The starting design is a 93-residue helical minibinder that lays its first two helices against a largely helical face of the bacterial UPF0227 protein Shew_1627.

Target sequence: MILYFHGFDATSPGNHEKMRQLQFVDPDVRLISYSTLHPKYDMQYLLNEVSRQLTQSDDPAPLAIGVGLGGYWAERIGFLNGLKTVMINPNLHPEDNMLGKIDRPEEYADIASKCVSQFREKHKGRGMCILSRQDEVHDNQAVASILAPFYPIVWDEEQRHKFPSLAAHLAEIKAFKEQQ

Starting design: SEEDEEILRELVELLRIVMRMLAEAEEDRYARAVIRVIVRIVEELFDLFGTDSVKGAYEEAMKRAKEAYEDPKKNKERLLKAARRFIEKLEGR

Folding the sequences together gives this model.
């Protein structure tokens, strides 16, 4: 089972294409459809919804995967549930990067943001980060410097921020999900 | 420190959210998933802020979590009570 966490643009057709490609990793790919607009509500919703989704599968090694803002949530919900996580161009600072895009971006300075480094230490070897060198939105060198102590960093030389195609990385994602 | 007290308060708030999810749970498989999240937060709280005076409440919470994982309908209220006592001991440390 793969739990897919979409980015800020929840209706982007790129989400459907990435989920379709992920079916080569695991045929059971499930969209985690959250608001992106209400961080405090989204935290409670994601905790509840992921717990429900986990009851619907006997997979001993479910994968959480997220893009952009979805990478932020996939990491946090993933380590709380003990899931392997793949983060694609993750938004590590939505409290700053969401200014002017939502009403209460300060809610991202919530509990999971302040204590994340403690959880990351215990999540070593259970996360993988894929970063675009041509990302026009995020400083992915800075993202890599934060995450490299905890997770392997996989650089993509062709994709931009929205990361429209996972094709070059599907074999590595599959190996990561299956590895113990 | 002031930063440590902020982290404690925020982890306790997260724990209370997940405890409410368990209290409202009707299906055993869902309750078991929620109990695993509770255990992970309780373990982190004890690793960061645990003392000798909190250890007994921590051990009781972990014992009740194991029992509630095996039979959630029977044991979830005892886990919730033990977790509230653990929070009380942490906040009074």

On the binder's first helix, Glu10 and Leu11 meet the target's Ile111, Cys115 and Phe119, while Leu14, Ile17 and Met21 meet its Leu80, Gln44, Leu47 and Asn48. The second helix runs from Arg29, beside target Thr55, through Arg40, beside target Phe79, to Glu44 and Asp47, which pair with target Lys122. Every structure and verdict here is computed, and none is a laboratory measurement.

What happens with lysine in place of the binder's Arg36 and aspartate in place of its Glu44?

Prediction: The design ranks worse than the start. Both sites are on the second helix. Arg36 only grazes target Leu54, and lysine finds no lasting partner. Aspartate keeps the salt bridge to target Lys122 but loses contact with Phe119. Its shorter reach may be the cost, though the two substitutions are not separated.

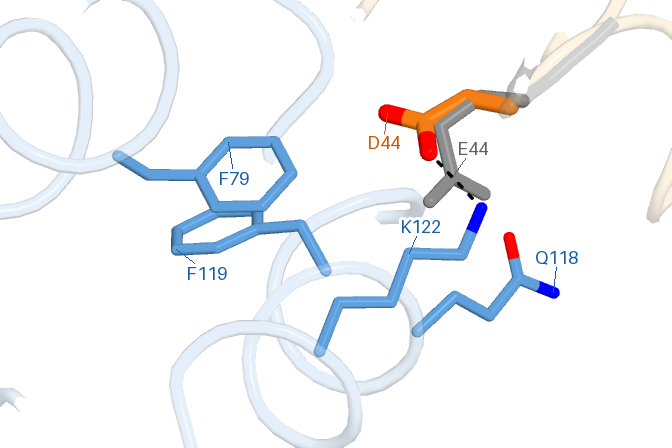
Aspartate in place of Glu44 near target Phe119 and Lys122, with the old side chain gray, the new one orange and target residues blue. These views use one predicted model apiece and draw its polar contacts as dashes; a bond that most other predictions lack is treated as absent in the text.

How does tyrosine do in place of the binder's Arg29?

Prediction: It ranks far worse. At the start of the second helix, arginine rests against target Thr55 and hydrogen-bonds to its backbone. With tyrosine, the binder cannot be placed reliably, perhaps because a rigid ring cannot reproduce that flexible reach.

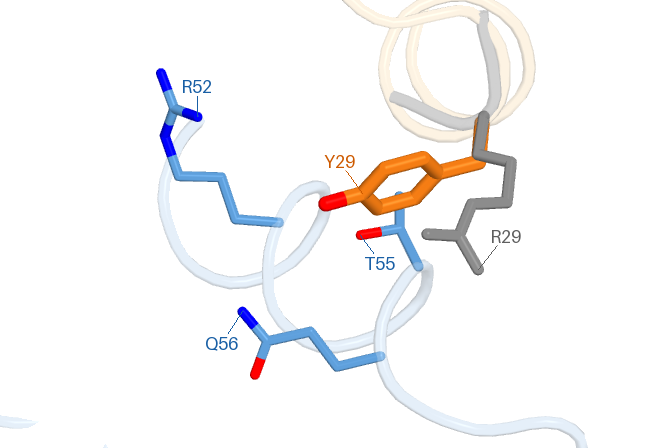
Tyrosine in place of Arg29, overlaid on the earlier pose beside target Arg52, Thr55 and Gln56.

What about tryptophan in place of Tyr30 and tyrosine in place of Arg40, both on the binder's second helix?

Prediction: The pair ranks far worse, so the start remains the running best. Tyr30 hydrogen-bonds to target Asn48, and Arg40 to the backbone of target Phe79. The variant has no dependable docked position, so its contacts cannot show which replacement does the damage.

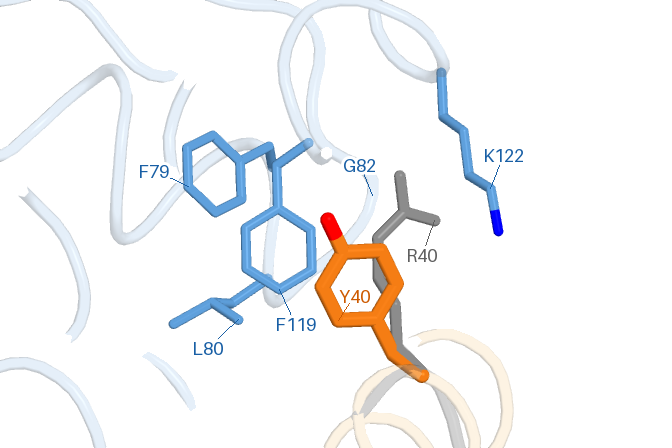
Tyrosine in place of Arg40, overlaid on the earlier pose near target Phe79, Leu80 and Phe119.

What comes of phenylalanine in place of the binder's Tyr30?

Prediction: This ranks better and becomes the running best. Removing the hydroxyl gives up the hydrogen bond to target Asn48, but the ring still lies on Ser51 and Arg52. Elsewhere, binder Ile7 gains contact with target Lys114. A hydroxyl must shed water to enter an interface, and this one's hydrogen bond may not repay that cost.

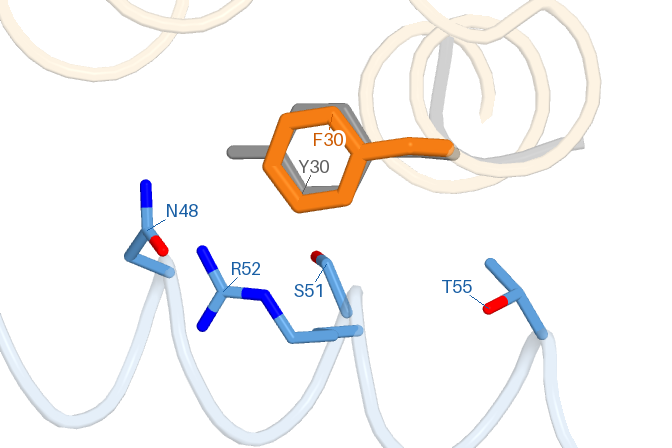
Phenylalanine in place of Tyr30, with target Asn48, Ser51 and Arg52.

How does the binder fare with glutamine in place of Ala33 and lysine in place of Arg78?

Prediction: It ranks better, and both substitutions carry forward. On the second helix, alanine reaches only target Ser51, whereas glutamine also touches Leu54 and hydrogen-bonds to Asn81. Binder position 78, on the fourth helix, has no stable target contact either way. The longer, polar glutamine is the likelier contributor, but this trial does not isolate it.

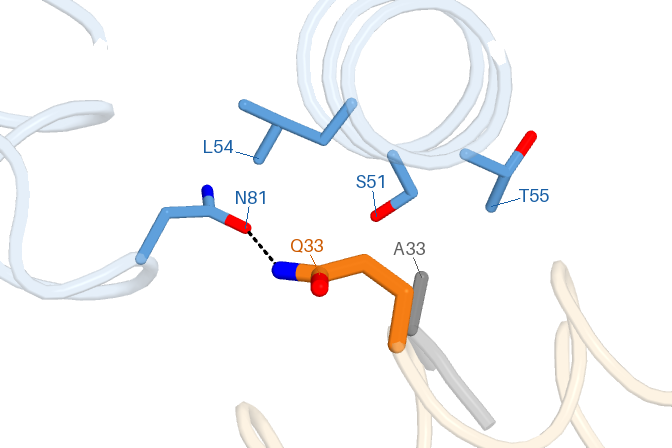
Glutamine in place of Ala33, with target Ser51, Leu54 and Asn81.

What if the binder has glutamate in place of Arg40?

Prediction: The charge reversal ranks far worse. Arginine lies against target Leu80 and donates a hydrogen bond to the Phe79 backbone, while the variant finds no convincing placement. Glutamate cannot donate that bond, and its negative charge would probably sit poorly beside a backbone oxygen.

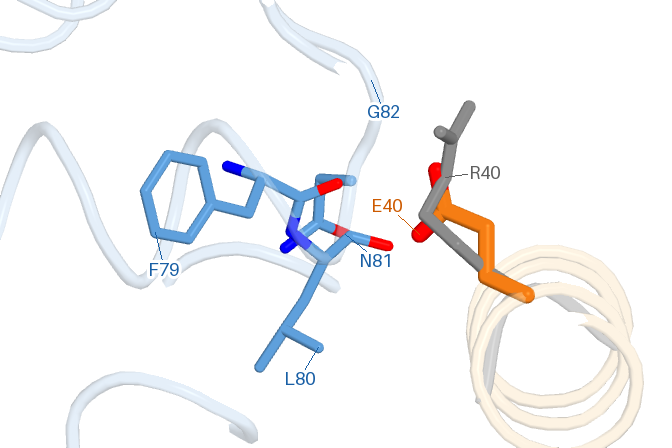
Glutamate in place of Arg40, overlaid on the earlier pose beside target Phe79, Leu80 and Gly82.

Where do asparagine in place of Glu27 and threonine in place of Phe30 leave the binder?

Prediction: It ranks far worse than the running best. Glu27, in a loop, only brushes target Thr55, and asparagine makes no lasting contact. Threonine gives up the ring's packing on target Ser51 and Arg52 for a faint touch on Thr55, which looks like the larger loss.

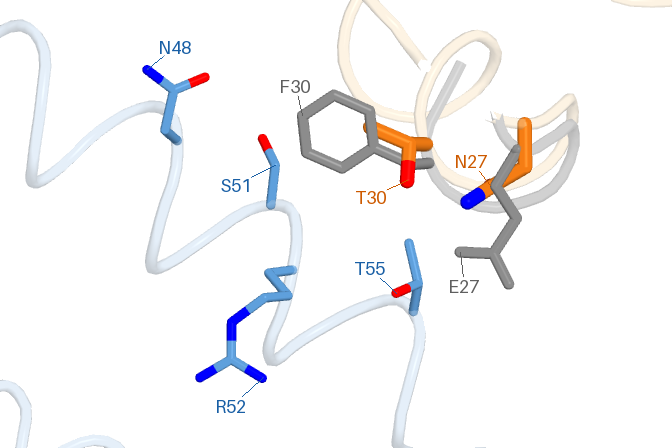
Threonine in place of Phe30 and asparagine in place of Glu27, with target Ser51, Arg52 and Thr55.

What is the effect of isoleucine in place of Glu6, on the binder's first helix?

Prediction: The ranking is about the same, and the running best keeps glutamate. Both side chains lean on target Lys114, but only glutamate forms a salt bridge with it. That charge pair seems to add little, as is common for salt bridges exposed to water.

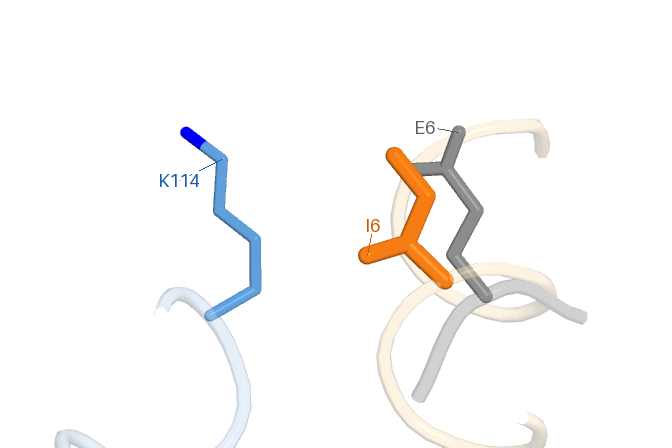
Isoleucine in place of Glu6, with target Lys114.

How about methionine in place of the binder's Ile17, together with threonine in place of its Val37?

Prediction: Together they rank worse. On the first helix, methionine touches target Gln44 as isoleucine does. On the second, threonine keeps valine's contact with target Leu80 and adds a hydrogen bond to its backbone. Binder Glu10, however, loses contact with target Lys114. A polar group beside leucine may be unwelcome, but the contacts do not settle the cause.

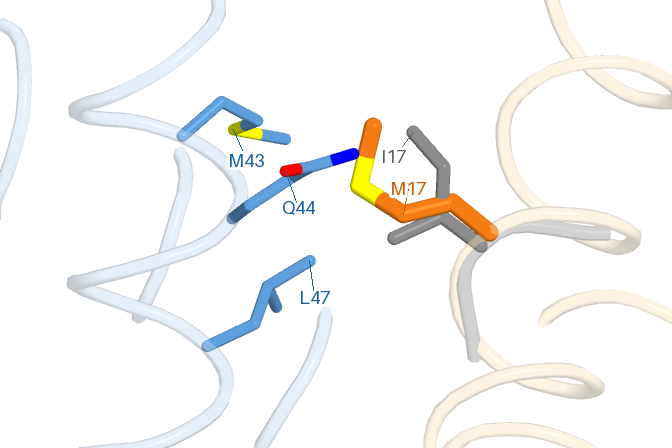
Methionine in place of Ile17, with target Met43, Gln44 and Leu47.

What does methionine do in place of the binder's Arg40?

Prediction: It ranks far worse. Methionine lies against target Phe79 and Leu80, but the hydrogen bond to the Phe79 backbone is gone, and binder Glu44 no longer packs against target Lys122. A long, flexible chain is apparently not enough without arginine's charged, hydrogen-bonding tip.

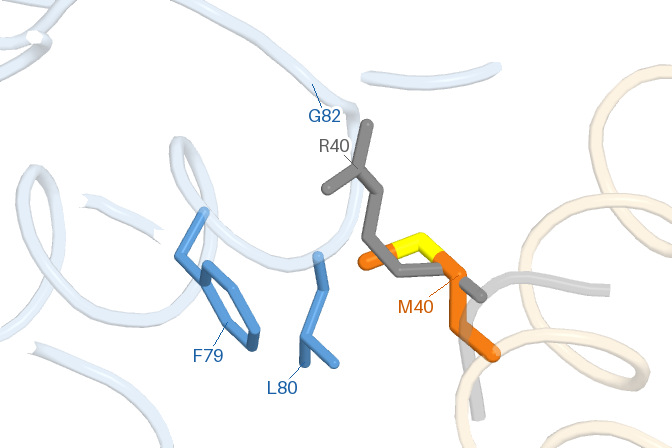
Methionine in place of Arg40, with target Phe79, Leu80 and Gly82.

What follows from glycine in place of the binder's Gln33?

Prediction: The variant ranks worse. This position's contacts with target Ser51, Leu54 and Asn81 vanish. Binder Arg29 gains a hydrogen bond to the backbone of target Ser57, while binder Glu10 comes close to the like-charged target Asp110. The result suggests that glutamine's reach is useful, although glycine's tendency to loosen helices could also contribute.

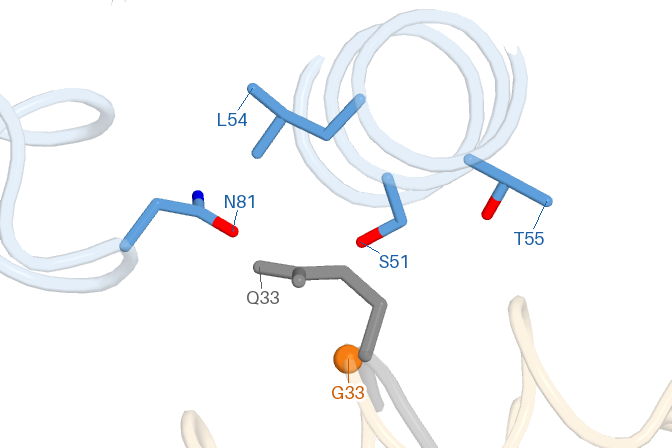
Glycine in place of Gln33, with target Ser51, Leu54 and Asn81.

How does leucine fare in place of the binder's Glu44?

Prediction: Leucine ranks better and joins the running best. It gives up the salt bridge to target Lys122, yet still touches that residue and Phe119, and adds Phe79. Two aromatic rings and a lysine's hydrocarbon stem form a patch that plausibly prefers a nonpolar partner. Elsewhere, binder Glu10 gains a hydrogen bond to target Ser113, and binder Glu6 loses its salt bridge to target Lys114.

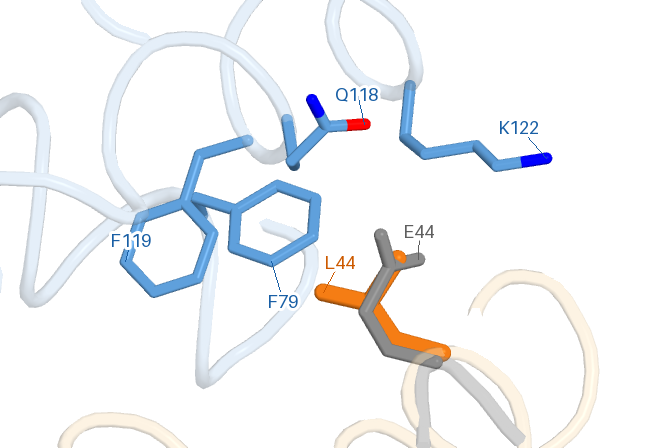
Leucine in place of Glu44, with target Phe79, Phe119 and Lys122.

What happens with asparagine in place of the binder's Phe30?

Prediction: This one ranks worse. In the running best, the ring spans target Asn48, Ser51 and Arg52, whereas asparagine contacts only Thr55. Although those target residues are polar, a broad, flat side chain seems to cover their stretch of helix better than a small amide.

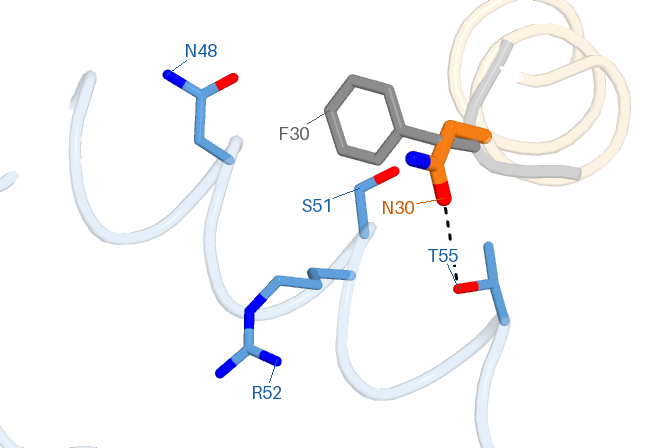
Asparagine in place of Phe30, with target Asn48, Ser51, Arg52 and Thr55.

And lysine in place of the binder's Leu44?

Prediction: Lysine ranks far worse, and the binder's position on the target becomes uncertain. Where leucine nestles among target Phe79, Phe119 and Lys122, lysine would bring a positive charge to a greasy patch that already has one beside it. Repulsion is a reasonable explanation.

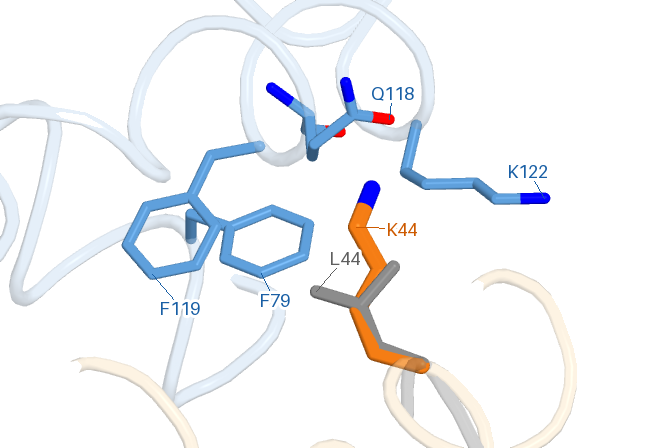
Lysine in place of Leu44, overlaid on the earlier pose beside target Phe79, Phe119 and Lys122.

What does threonine in place of the binder's Phe30 do on its own?

Prediction: The design ranks far worse. The ring's packing on target Asn48, Ser51 and Arg52 gives way to glancing contact with Ser51 and Thr55, so this substitution could account for the earlier paired result by itself. Threonine's branching also suits helices poorly, which may add to the cost of its small size.

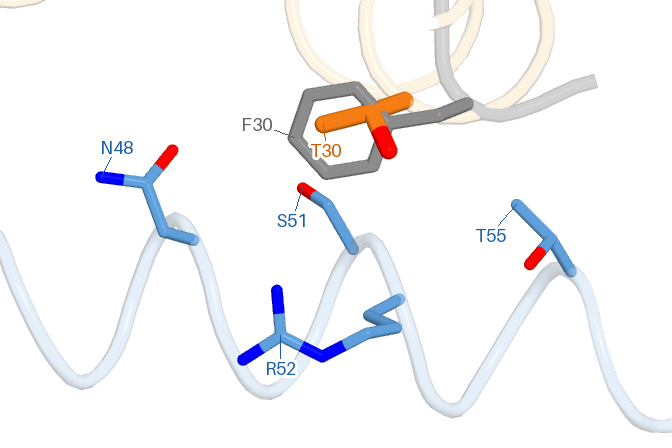
Threonine in place of Phe30, with target Asn48, Ser51, Arg52 and Thr55.

How does tyrosine in place of the binder's Arg40 fare as a single substitution?

Prediction: It ranks far worse. Arginine contacts target Phe79, Leu80 and Gly82. Tyrosine keeps Leu80 but turns toward Phe119 and Lys122, and the hydrogen bond to the Phe79 backbone is lost. Binder Leu44 also loses touch with target Phe79, suggesting that the ring disturbs its neighbor's packing.

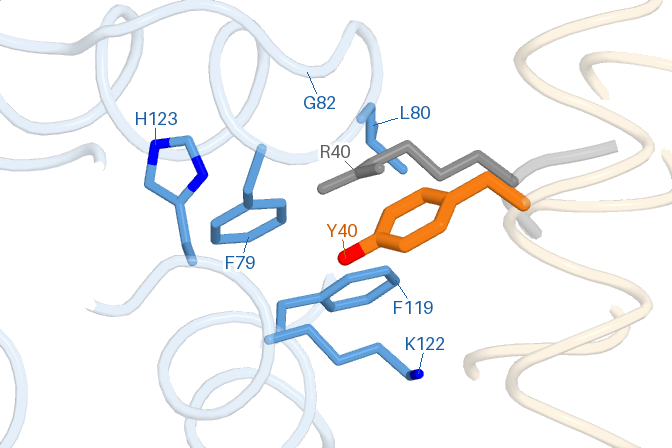
Tyrosine in place of Arg40, with target Phe79, Leu80, Phe119 and Lys122.

What if the binder carries glycine in place of Met21 and glutamate in place of Arg29?

Prediction: The combination ranks far worse. Methionine on the first helix covers target Leu47 and Asn48, while glycine merely skims Gln44 and Asn48. Glutamate stays against target Thr55 but lacks arginine's hydrogen bond to the backbone. Either loss, or both, could be responsible.

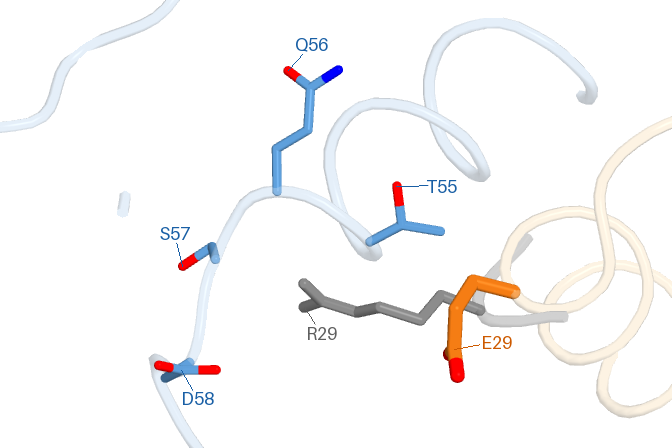
Glutamate in place of Arg29, with target Thr55, Gln56, Ser57 and Asp58.

What comes of tyrosine in place of Phe30 and glutamate in place of Leu44, the binder's original residues at those sites?

Prediction: The reversal ranks worse, and the running best stands. The hydrogen bond to target Asn48 and the salt bridge to Lys122 return. However, binder positions 40 and 44 both stop packing against target Phe79, and binder Glu10 stops packing against target Cys115. As in the single substitutions, nonpolar fit seems to outweigh these polar bonds.

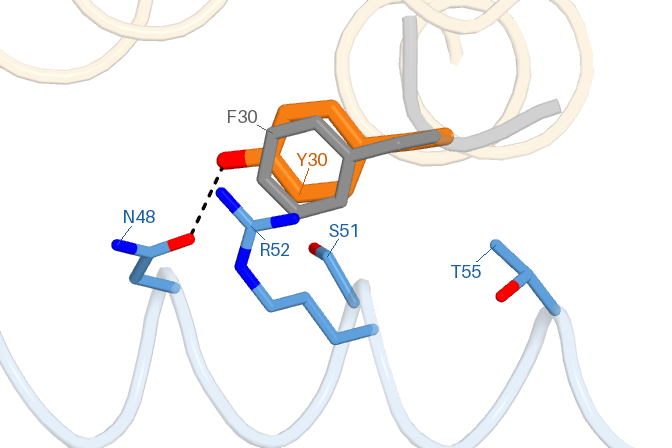
Tyrosine in place of Phe30, with target Asn48, Ser51 and Arg52.

The best design overall carries phenylalanine in place of Tyr30, glutamine in place of Ala33, leucine in place of Glu44 and lysine in place of Arg78. It ranks far better than the start, and its interface is predicted with confidence.

Final design: SEEDEEILRELVELLRIVMRMLAEAEEDRFARQVIRVIVRIVELLFDLFGTDSVKGAYEEAMKRAKEAYEDPKKNKEKLLKAARRFIEKLEGR

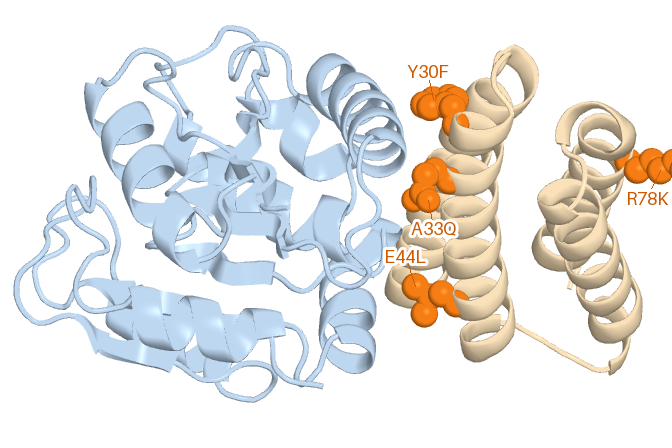
The final complex, with the target pale blue, the binder pale orange and the side chains that differ from the start as orange spheres.

Against this target, the predictions favor a second helix that combines close packing with hydrogen bonds to the target's backbone. Binder Arg40 supplies such a bond at target Phe79, and glutamate, methionine and tyrosine all rank far worse there. Binder Arg29 does the same at target Thr55, though only its tyrosine replacement is tested alone.

For packing, the predictions favor phenylalanine at binder position 30, lying along target Asn48, Ser51 and Arg52, and leucine at position 44, against target Phe79, Phe119 and Lys122. The binder's nearby Asp47 still provides a salt bridge to that lysine. At binder position 33 they favor glutamine, which reaches target Ser51 and Leu54, although its hydrogen bond to Asn81 is absent from the final model.

The remaining contacts are less well tested. Binder Val37 and Ile41 give target Leu80 nonpolar neighbors, Leu11, Leu14, Ile17 and Met21 form the first helix's hydrophobic face, and Glu10 hydrogen-bonds to the target backbone from Ser113 to Cys115. The charge at binder position 6 appears dispensable. What the predictions most clearly disfavor in the binder is replacing either backbone-bonding arginine, putting a small polar residue at position 30 or glycine at 33, and placing a charge, especially a positive one, at 44.